Biochemist: Which surface does this 68-residue minibinder cover on phosphatidylinositol-4-phosphate 5-kinase from Aquipluma nitroreducens?

The target sequence, possibly a single domain, is: MREYTLKDGKVNGSYKFYNELGRLVSDQYYKDGEPNGYLKTFYPSGQVKSEGNMKPGGDISGPTREYYENGTLKSDGMISGQFPNISTQTKNYSEDGKLRSEIITSNGEFVYSVTYDDQGRITSEQKPGNIISYWYEQNTGKRHVSINGVEQK

The starting binder is: DEAFFNAALRAKRNIMRLAKSNIDEAIKLLEILIAYVDHKSERNPGDPNIFYLQQLLHELLDELEKRR

A model of the two together, with the target as the first chain:
């Protein structure tokens, strides 16, 4: 089921899509019959799951956000380029609001990632073909480094 | 439209490769790809190639979500 308004015979404003159980799935803004503006998706509970922006031609670009069902930020990202050459940069958070990782892709391919522990300390970095791991001694905080599984001194 | 179809298949293959070690970002890229394909389908109702691609991508999304 769909809910929308026409202006001069064209979809204009909010375009809502509901599944067969009557639950809101998505809300997409239209201007003069074209997707142009916000795009939101929803959990079955009605809470916002994701936000983004669509431009005419079906381009999703610019800031994006995802949320946990309790409303806290799950990811904060940036989408750049145009299909088929889409690049992304995304920060991922745990439900308690702590930054857990960041990842970068270019043209759909992995470029870089980093992960963090509960104290905000780096625990890994990855590039194509290269993985650097970090771990910390519980009592001293001394950092140990491994490169591609080989512990460093 | 053949160019679009081939580009979408390449993107799908890249997404599957990314999913091996970065499943959350692979799902994000897949959702972006699905949005492009859904828009293309809206403009080309009844195109069997676009419909096939939509089914393929939604099935992949379901599979990746189970692994997350």
């Amino acid at each position: 089921m769909r809910e929308y308004t026409l202006k001069d015979g064209k979809v204009n404003g909010s375009y809502k899509f509901y599944n067969e159980l009557g639950r809101l799935v998505s809300d997409q803004y239209y201007k003069d019959g074209e997707p142009n503006g916000y795009l939101k998706t929803f959990y079955p509970s009605g809470q916002v799951k994701s936000e983004g922006n669509m431009k005419p031609g079906g381009d999703i670009s610019g800031p994006t956000r995802e949320y946990y069902e309790n409303g806290t930020l799950k990811s904060d990202g940036m989408i750049s380029g145009q299909f088929p050459n889409i690049s992304t940069q995304t920060k991922n958070y745990s439900e308690d609001g702590k930054l857990r990782s960041e990842i970068i892709t270019s043209n759909g391919e992995f470029v870089y990632s980093v992960t963090y522990d509960d104290q905000g300390r780096i625990t890994s970095e990855q590039k194509p073909g290269n993985i650097i791991s970090y771990w910390y001694e519980q009592n001293t905080g001394k950092r140990h480094v491994s490169i591609n599984g080989v512990e460093q001194k | 439209d053949e160019a679009f179809f081939n580009a979408a298949l390449r993107a799908k293959r890249n997404i599957m490769r990314l999913a091996k070690s970065n499943i959350d970002e692979a799902i994000k890229l897949l959702e972006i790809l699905i949005a492009y394909v859904d828009h293309k389908s809206e403009r080309n109702p009844g195109d069997p190639n676009i419909f096939y691609l939509q089914q393929l991508l939604h099935e992949l999304l379901d599979e990746l979500e189970k692994r997350r």

Structural biologist: Its two helices lie across a face of strands and adjoining loops, where hydrophobic side chains mix with threonines and charged residues. All the structures and binding effects we discuss are computed, not measured. Each variant is built on and compared with the reference, the best design so far.

Biochemist: What does N14H do?

Structural biologist: Binder Asn14 hydrogen-bonds to the backbone of target Asn107. With histidine, computed binding goes down sharply. No reliable pose emerges, so I can only suggest that the ring fits poorly against this loop.

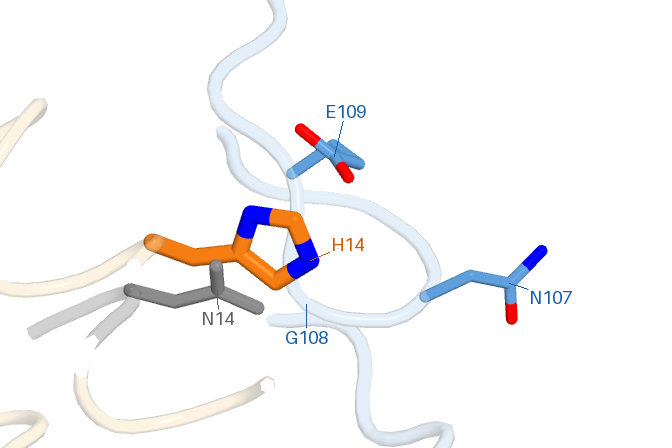
N14H is shown near target Asn107, Gly108 and Glu109, with the old side chain gray, the new one orange and target residues blue. The close-ups each come from a single predicted structure, whose polar contacts are dashed; the text counts only contacts that most of the models share.

Biochemist: And I32F?

Structural biologist: Binder Ile32 rests against target Ile79. The predicted effect is strongly negative, and the binder cannot be placed with confidence. Phenylalanine may be too bulky here.

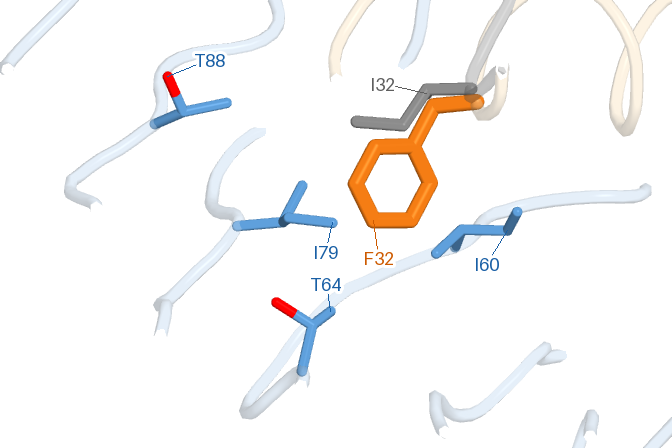
I32F is overlaid on the reference pose near target Ile60, Thr64, Ile79 and Thr88.

Biochemist: What about N14R together with H39R?

Structural biologist: Binder Asn14 has that backbone bond, while His39 touches target Pro35, Gly57 and Gly58. The modelled interaction gets stronger, making this the reference. Arg14 keeps the bond, contacts target Gly108 and forms a salt bridge with Glu109. Arg39 pairs with target Glu34 and bonds to the Gly57 backbone. Long, positive side chains plausibly suit these acidic loops, but neither mutation can be credited alone.

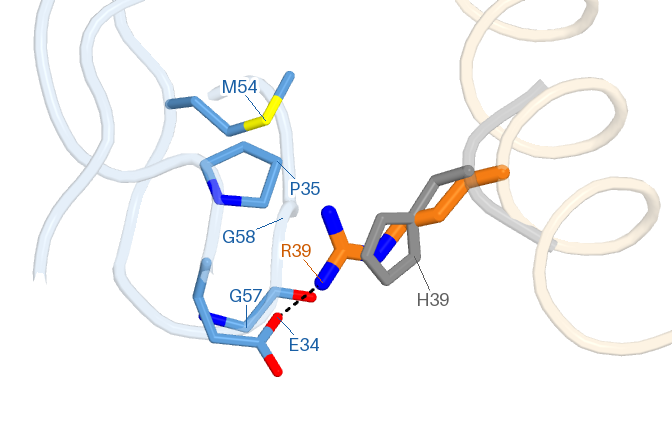
H39R is shown with target Glu34, Pro35, Gly57 and Gly58.

Biochemist: How does S21V fare?

Structural biologist: Binder Ser21 has no consistent target contact. Computed binding goes up, and the valine is carried forward. It meets target Phe110, probably extending the hydrophobic interface. Binder Arg14 also gains a bond to target Asn85, and binder Leu29 reaches target Ile86.

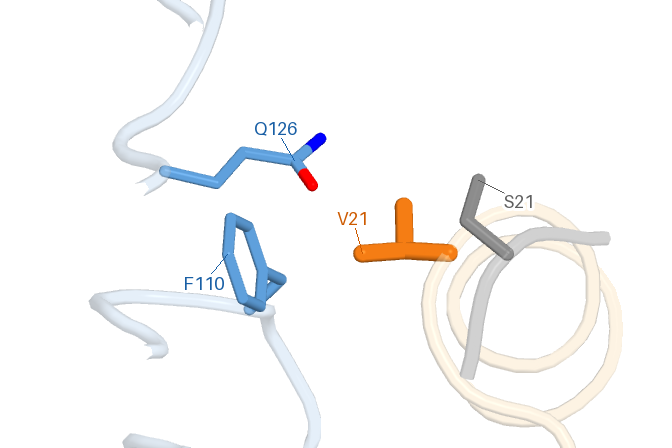
S21V is shown with target Phe110 and Gln126.

Biochemist: What happens with E25F?

Structural biologist: Binder Glu25 hydrogen-bonds to target Thr88 and Thr90 and touches Ile103. The modelled interaction gets much weaker. Phenylalanine lies against target Ile103, Phe110 and Ser113, but the pose shifts and binder Arg14 and Arg17 lose contacts. The added packing apparently cannot replace the threonine bonds.

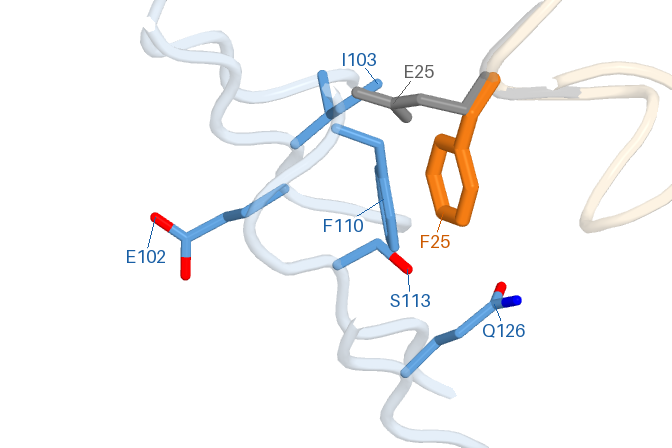
E25F is shown near target Ile103, Phe110 and Ser113, with the old binder overlaid on the new pose.

Biochemist: And E25D?

Structural biologist: This shortens the same threonine-binding glutamate. The predicted effect is strongly negative, with no dependable pose. Since the charge is unchanged, reach seems to matter.

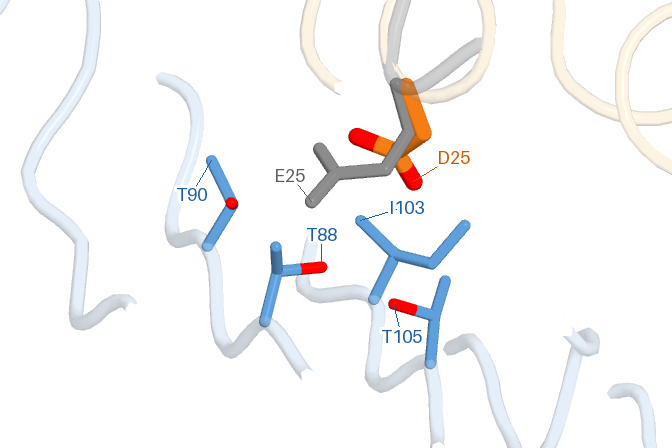
E25D is overlaid on the reference pose near target Thr88, Thr90, Ile103 and Thr105.

Biochemist: What does N22F change?

Structural biologist: Asn22, in the binder's connecting loop, touches target Ile103. Computed binding goes down. The ring adds contacts with target Phe110 and Ser113, but the contacts gained with S21V disappear. It may compete with binder Val21 for Phe110.

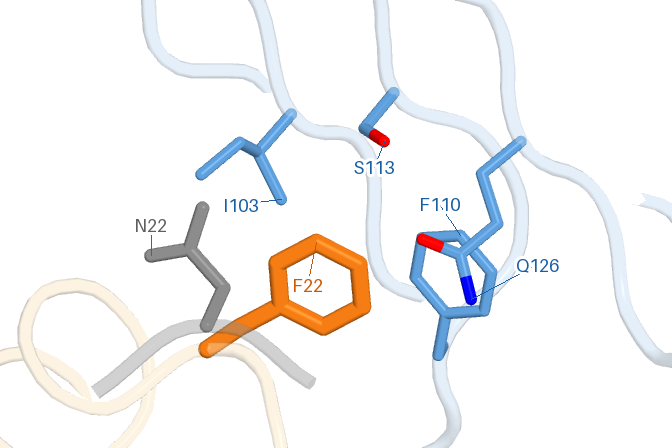
N22F is shown with target Ile103, Phe110 and Ser113.

Biochemist: How about L33V?

Structural biologist: Binder Leu33 sits against target Phe83. Predicted binding is essentially unchanged, so leucine stays. Valine reaches the same ring, which suggests some freedom in size.

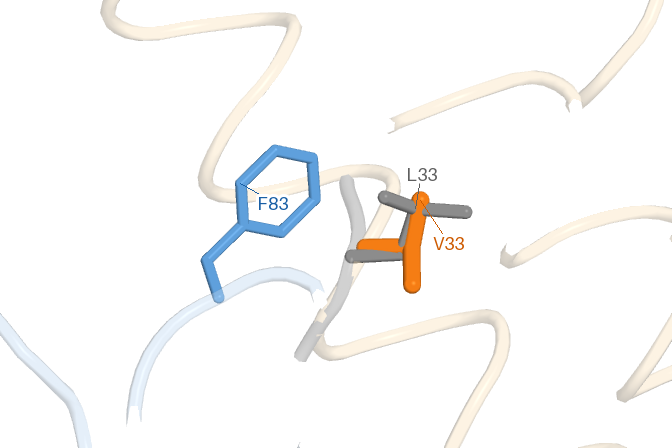
L33V is shown with target Phe83.

Biochemist: And R17Y?

Structural biologist: Binder Arg17 forms a salt bridge with target Glu109. The modelled interaction gets weaker. Tyrosine finds no lasting partner, and binder Arg14 loses its bond to target Asn85. The missing charge pair is the likely cause.

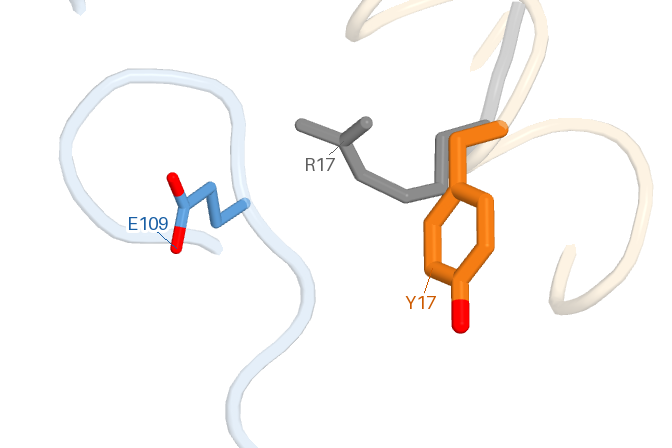
R17Y is shown with target Glu109.

Biochemist: What comes of M16K?

Structural biologist: Met16, on the binder's first helix, makes no stable target contact. Computed binding holds about level, and the reference stands. Lysine does not engage the target either, which probably explains the result.

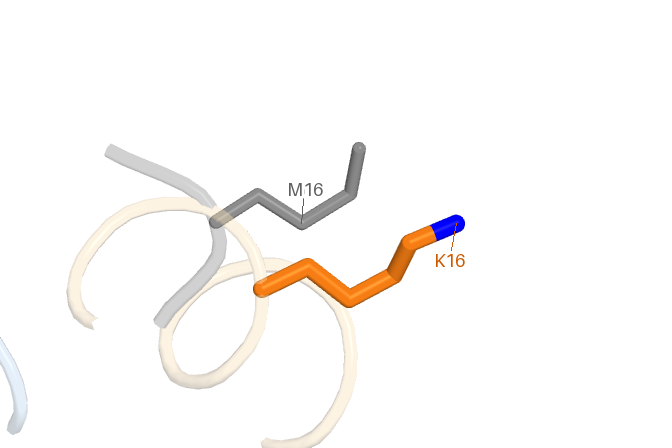
M16K is shown with no target residue close enough to draw.

Biochemist: What about I32A?

Structural biologist: In the reference, binder Ile32 nestles against target Ile60 and Ile79. The predicted effect is negative. Alanine only grazes target Ile60 and Ile86, although binder Ala35 now meets Ile60. Taken with I32F, this suggests a space sized for a medium hydrophobic side chain.

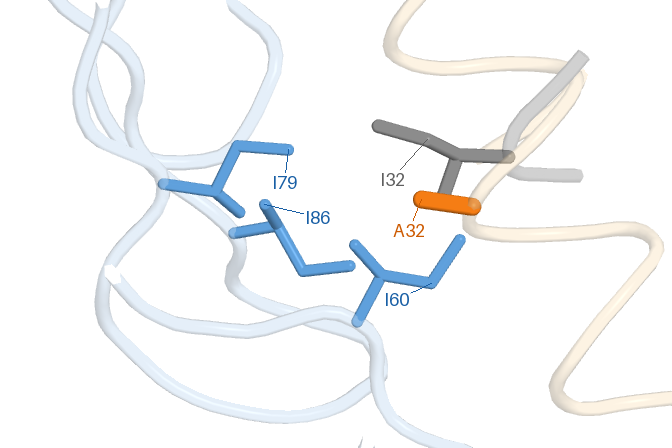
I32A is shown with target Ile60, Ile79 and Ile86.

Biochemist: And A35V?

Structural biologist: Binder Ala35 just brushes target Ile60. The modelled interaction gets stronger, and this variant becomes the reference. Valine settles against Ile60, probably filling spare room. Binder Tyr36 now touches that isoleucine too, binder Glu31 pairs with target Lys49, and binder Arg14 bonds to the backbone of target Pro84.

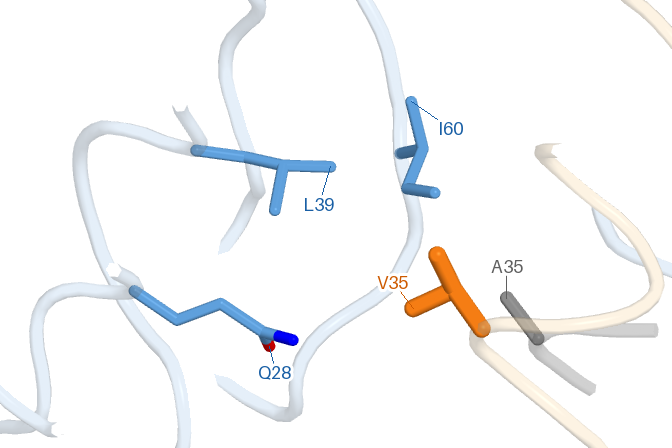
A35V is shown with target Gln28, Leu39 and Ile60.

Biochemist: How does Y36F fare?

Structural biologist: Binder Tyr36 lies against target Asp59, Ile60 and Phe83, hydrogen-bonding to Asp59 and the Ile60 backbone. Computed binding goes down. Phenylalanine touches target Gly58, Ile60 and Phe83 but makes neither bond, and the salt bridge to Lys49 goes too. The hydroxyl appears to matter.

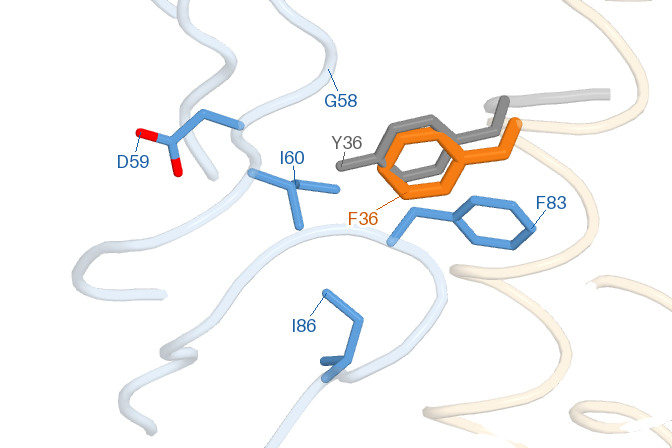
Y36F is shown with target Gly58, Asp59, Ile60 and Phe83.

Biochemist: What does R14Y do?

Structural biologist: Binder Arg14 bonds to target Asn85 and the backbones of Pro84 and Asn107, and touches Gly108. The predicted effect is large and negative, leaving no trustworthy pose. As with histidine, a rigid ring may be unable to present hydrogen-bond donors where these loops need them.

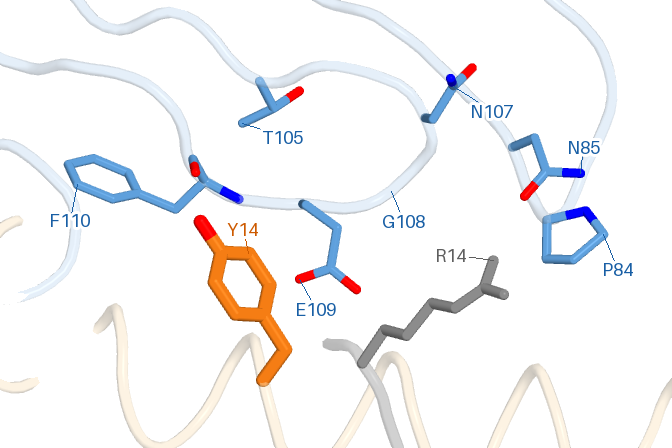
R14Y is shown with target Pro84, Asn85, Asn107 and Gly108.

Biochemist: And Y36V combined with R68D?

Structural biologist: Binder Tyr36 bonds to target Asp59 and Ile60 and leans on Phe83, while the binder's terminal Arg68 sits near the likewise positive target Lys74. The modelled interaction gets far weaker. Val36 keeps only the Phe83 contact, and Asp68 has no regular partner. Losing tyrosine is the likelier cause, given Y36F, but this variant does not separate the mutations.

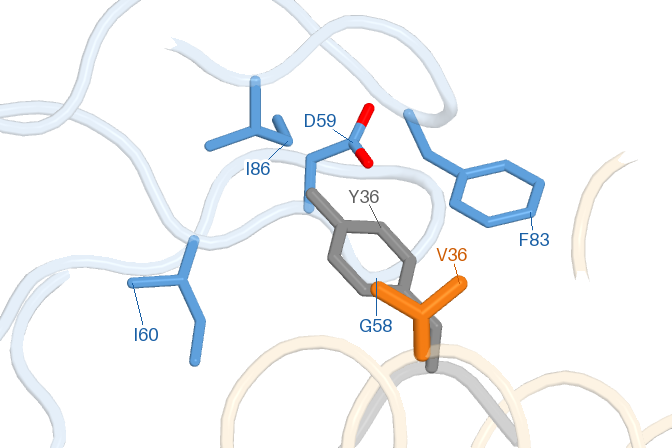
Y36V is shown with target Asp59, Ile60 and Phe83.

Biochemist: What happens with F4M?

Structural biologist: Binder Phe4 rests on target Phe83. The predicted effect is negative. Methionine still touches that ring, joined by binder Ala8, but binder Tyr36 loses both hydrogen bonds and Glu31 its salt bridge. The aromatic pair may help seat the binder.

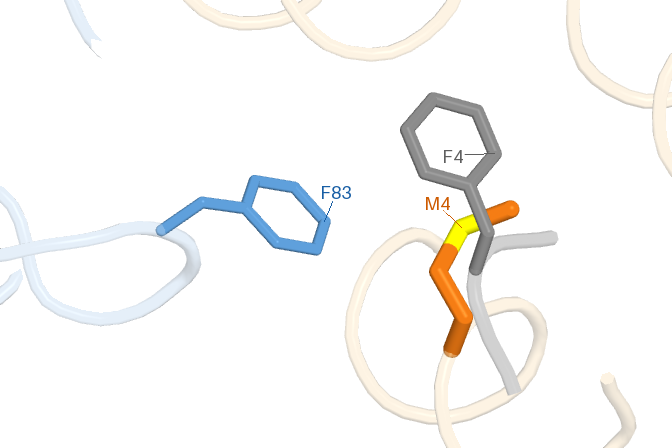
F4M is shown with target Phe83.

Biochemist: How about V35Q?

Structural biologist: Binder Val35 contacts target Ile60. Computed binding goes down. Glutamine still reaches Ile60, but binder Tyr36 no longer rests against it, and the links to target Lys49 and Pro84 vanish. A compact, branched hydrophobic group seems to fit better than either a flexible amide or a lone methyl.

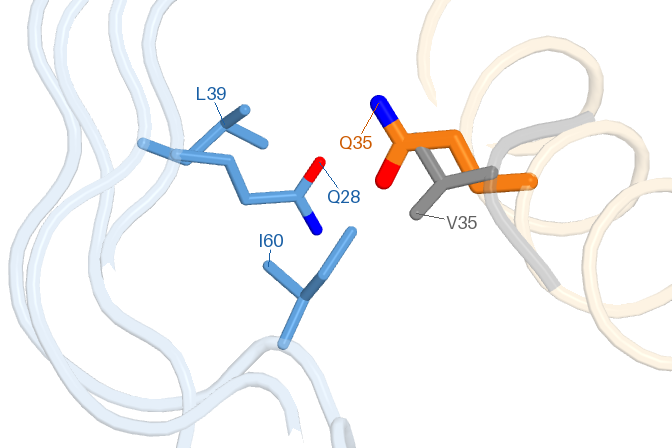
V35Q is shown with target Gln28, Leu39 and Ile60.

Biochemist: Which design comes out best overall?

Structural biologist: The one carrying N14R, S21V, A35V and H39R. Its predicted binding is far stronger than the starting design's, and its interface is modelled with confidence.

Its sequence is: DEAFFNAALRAKRRIMRLAKVNIDEAIKLLEILIVYVDRKSERNPGDPNIFYLQQLLHELLDELEKRR

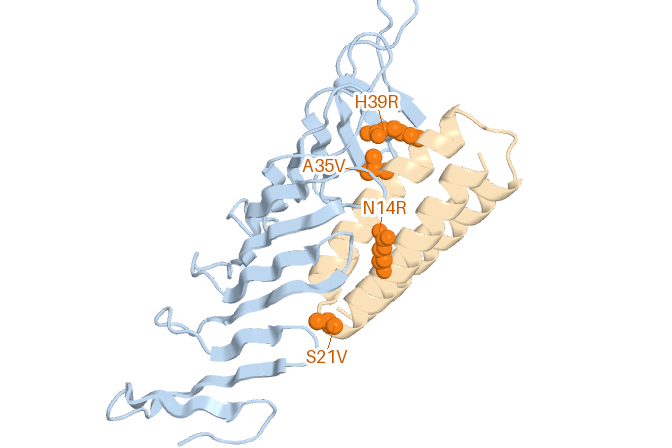
The whole final complex has the target in pale blue, the binder in pale orange and the side chains that differ from the start as orange spheres.

Biochemist: So what does this target want from a binder?

Structural biologist: The predictions favor well-fitted hydrophobic side chains: binder Phe4 on target Phe83, Val21 on target Phe110, Ile32 on target Ile60 and Ile79, and Val35 on target Ile60. They also favor polar anchors with enough reach: binder Glu25 for target Thr88 and Thr90, Tyr36 for target Asp59 and the Ile60 backbone, and Arg17 for target Glu109.

Binder Arg14 and Arg39 are favored as a pair. In the final model they supply hydrogen bonds rather than their earlier salt bridges, Arg14 to target Pro84, Asn85 and Asn107, and Arg39 to target Gln28 and Gly58.

The binder tolerates lysine at 16 and valine at 33. The predictions argue against rings at 14, 17, 22, 25 and 32, shorter side chains at 25 and 32, methionine at 4, glutamine at 35, and removing the hydroxyl at 36.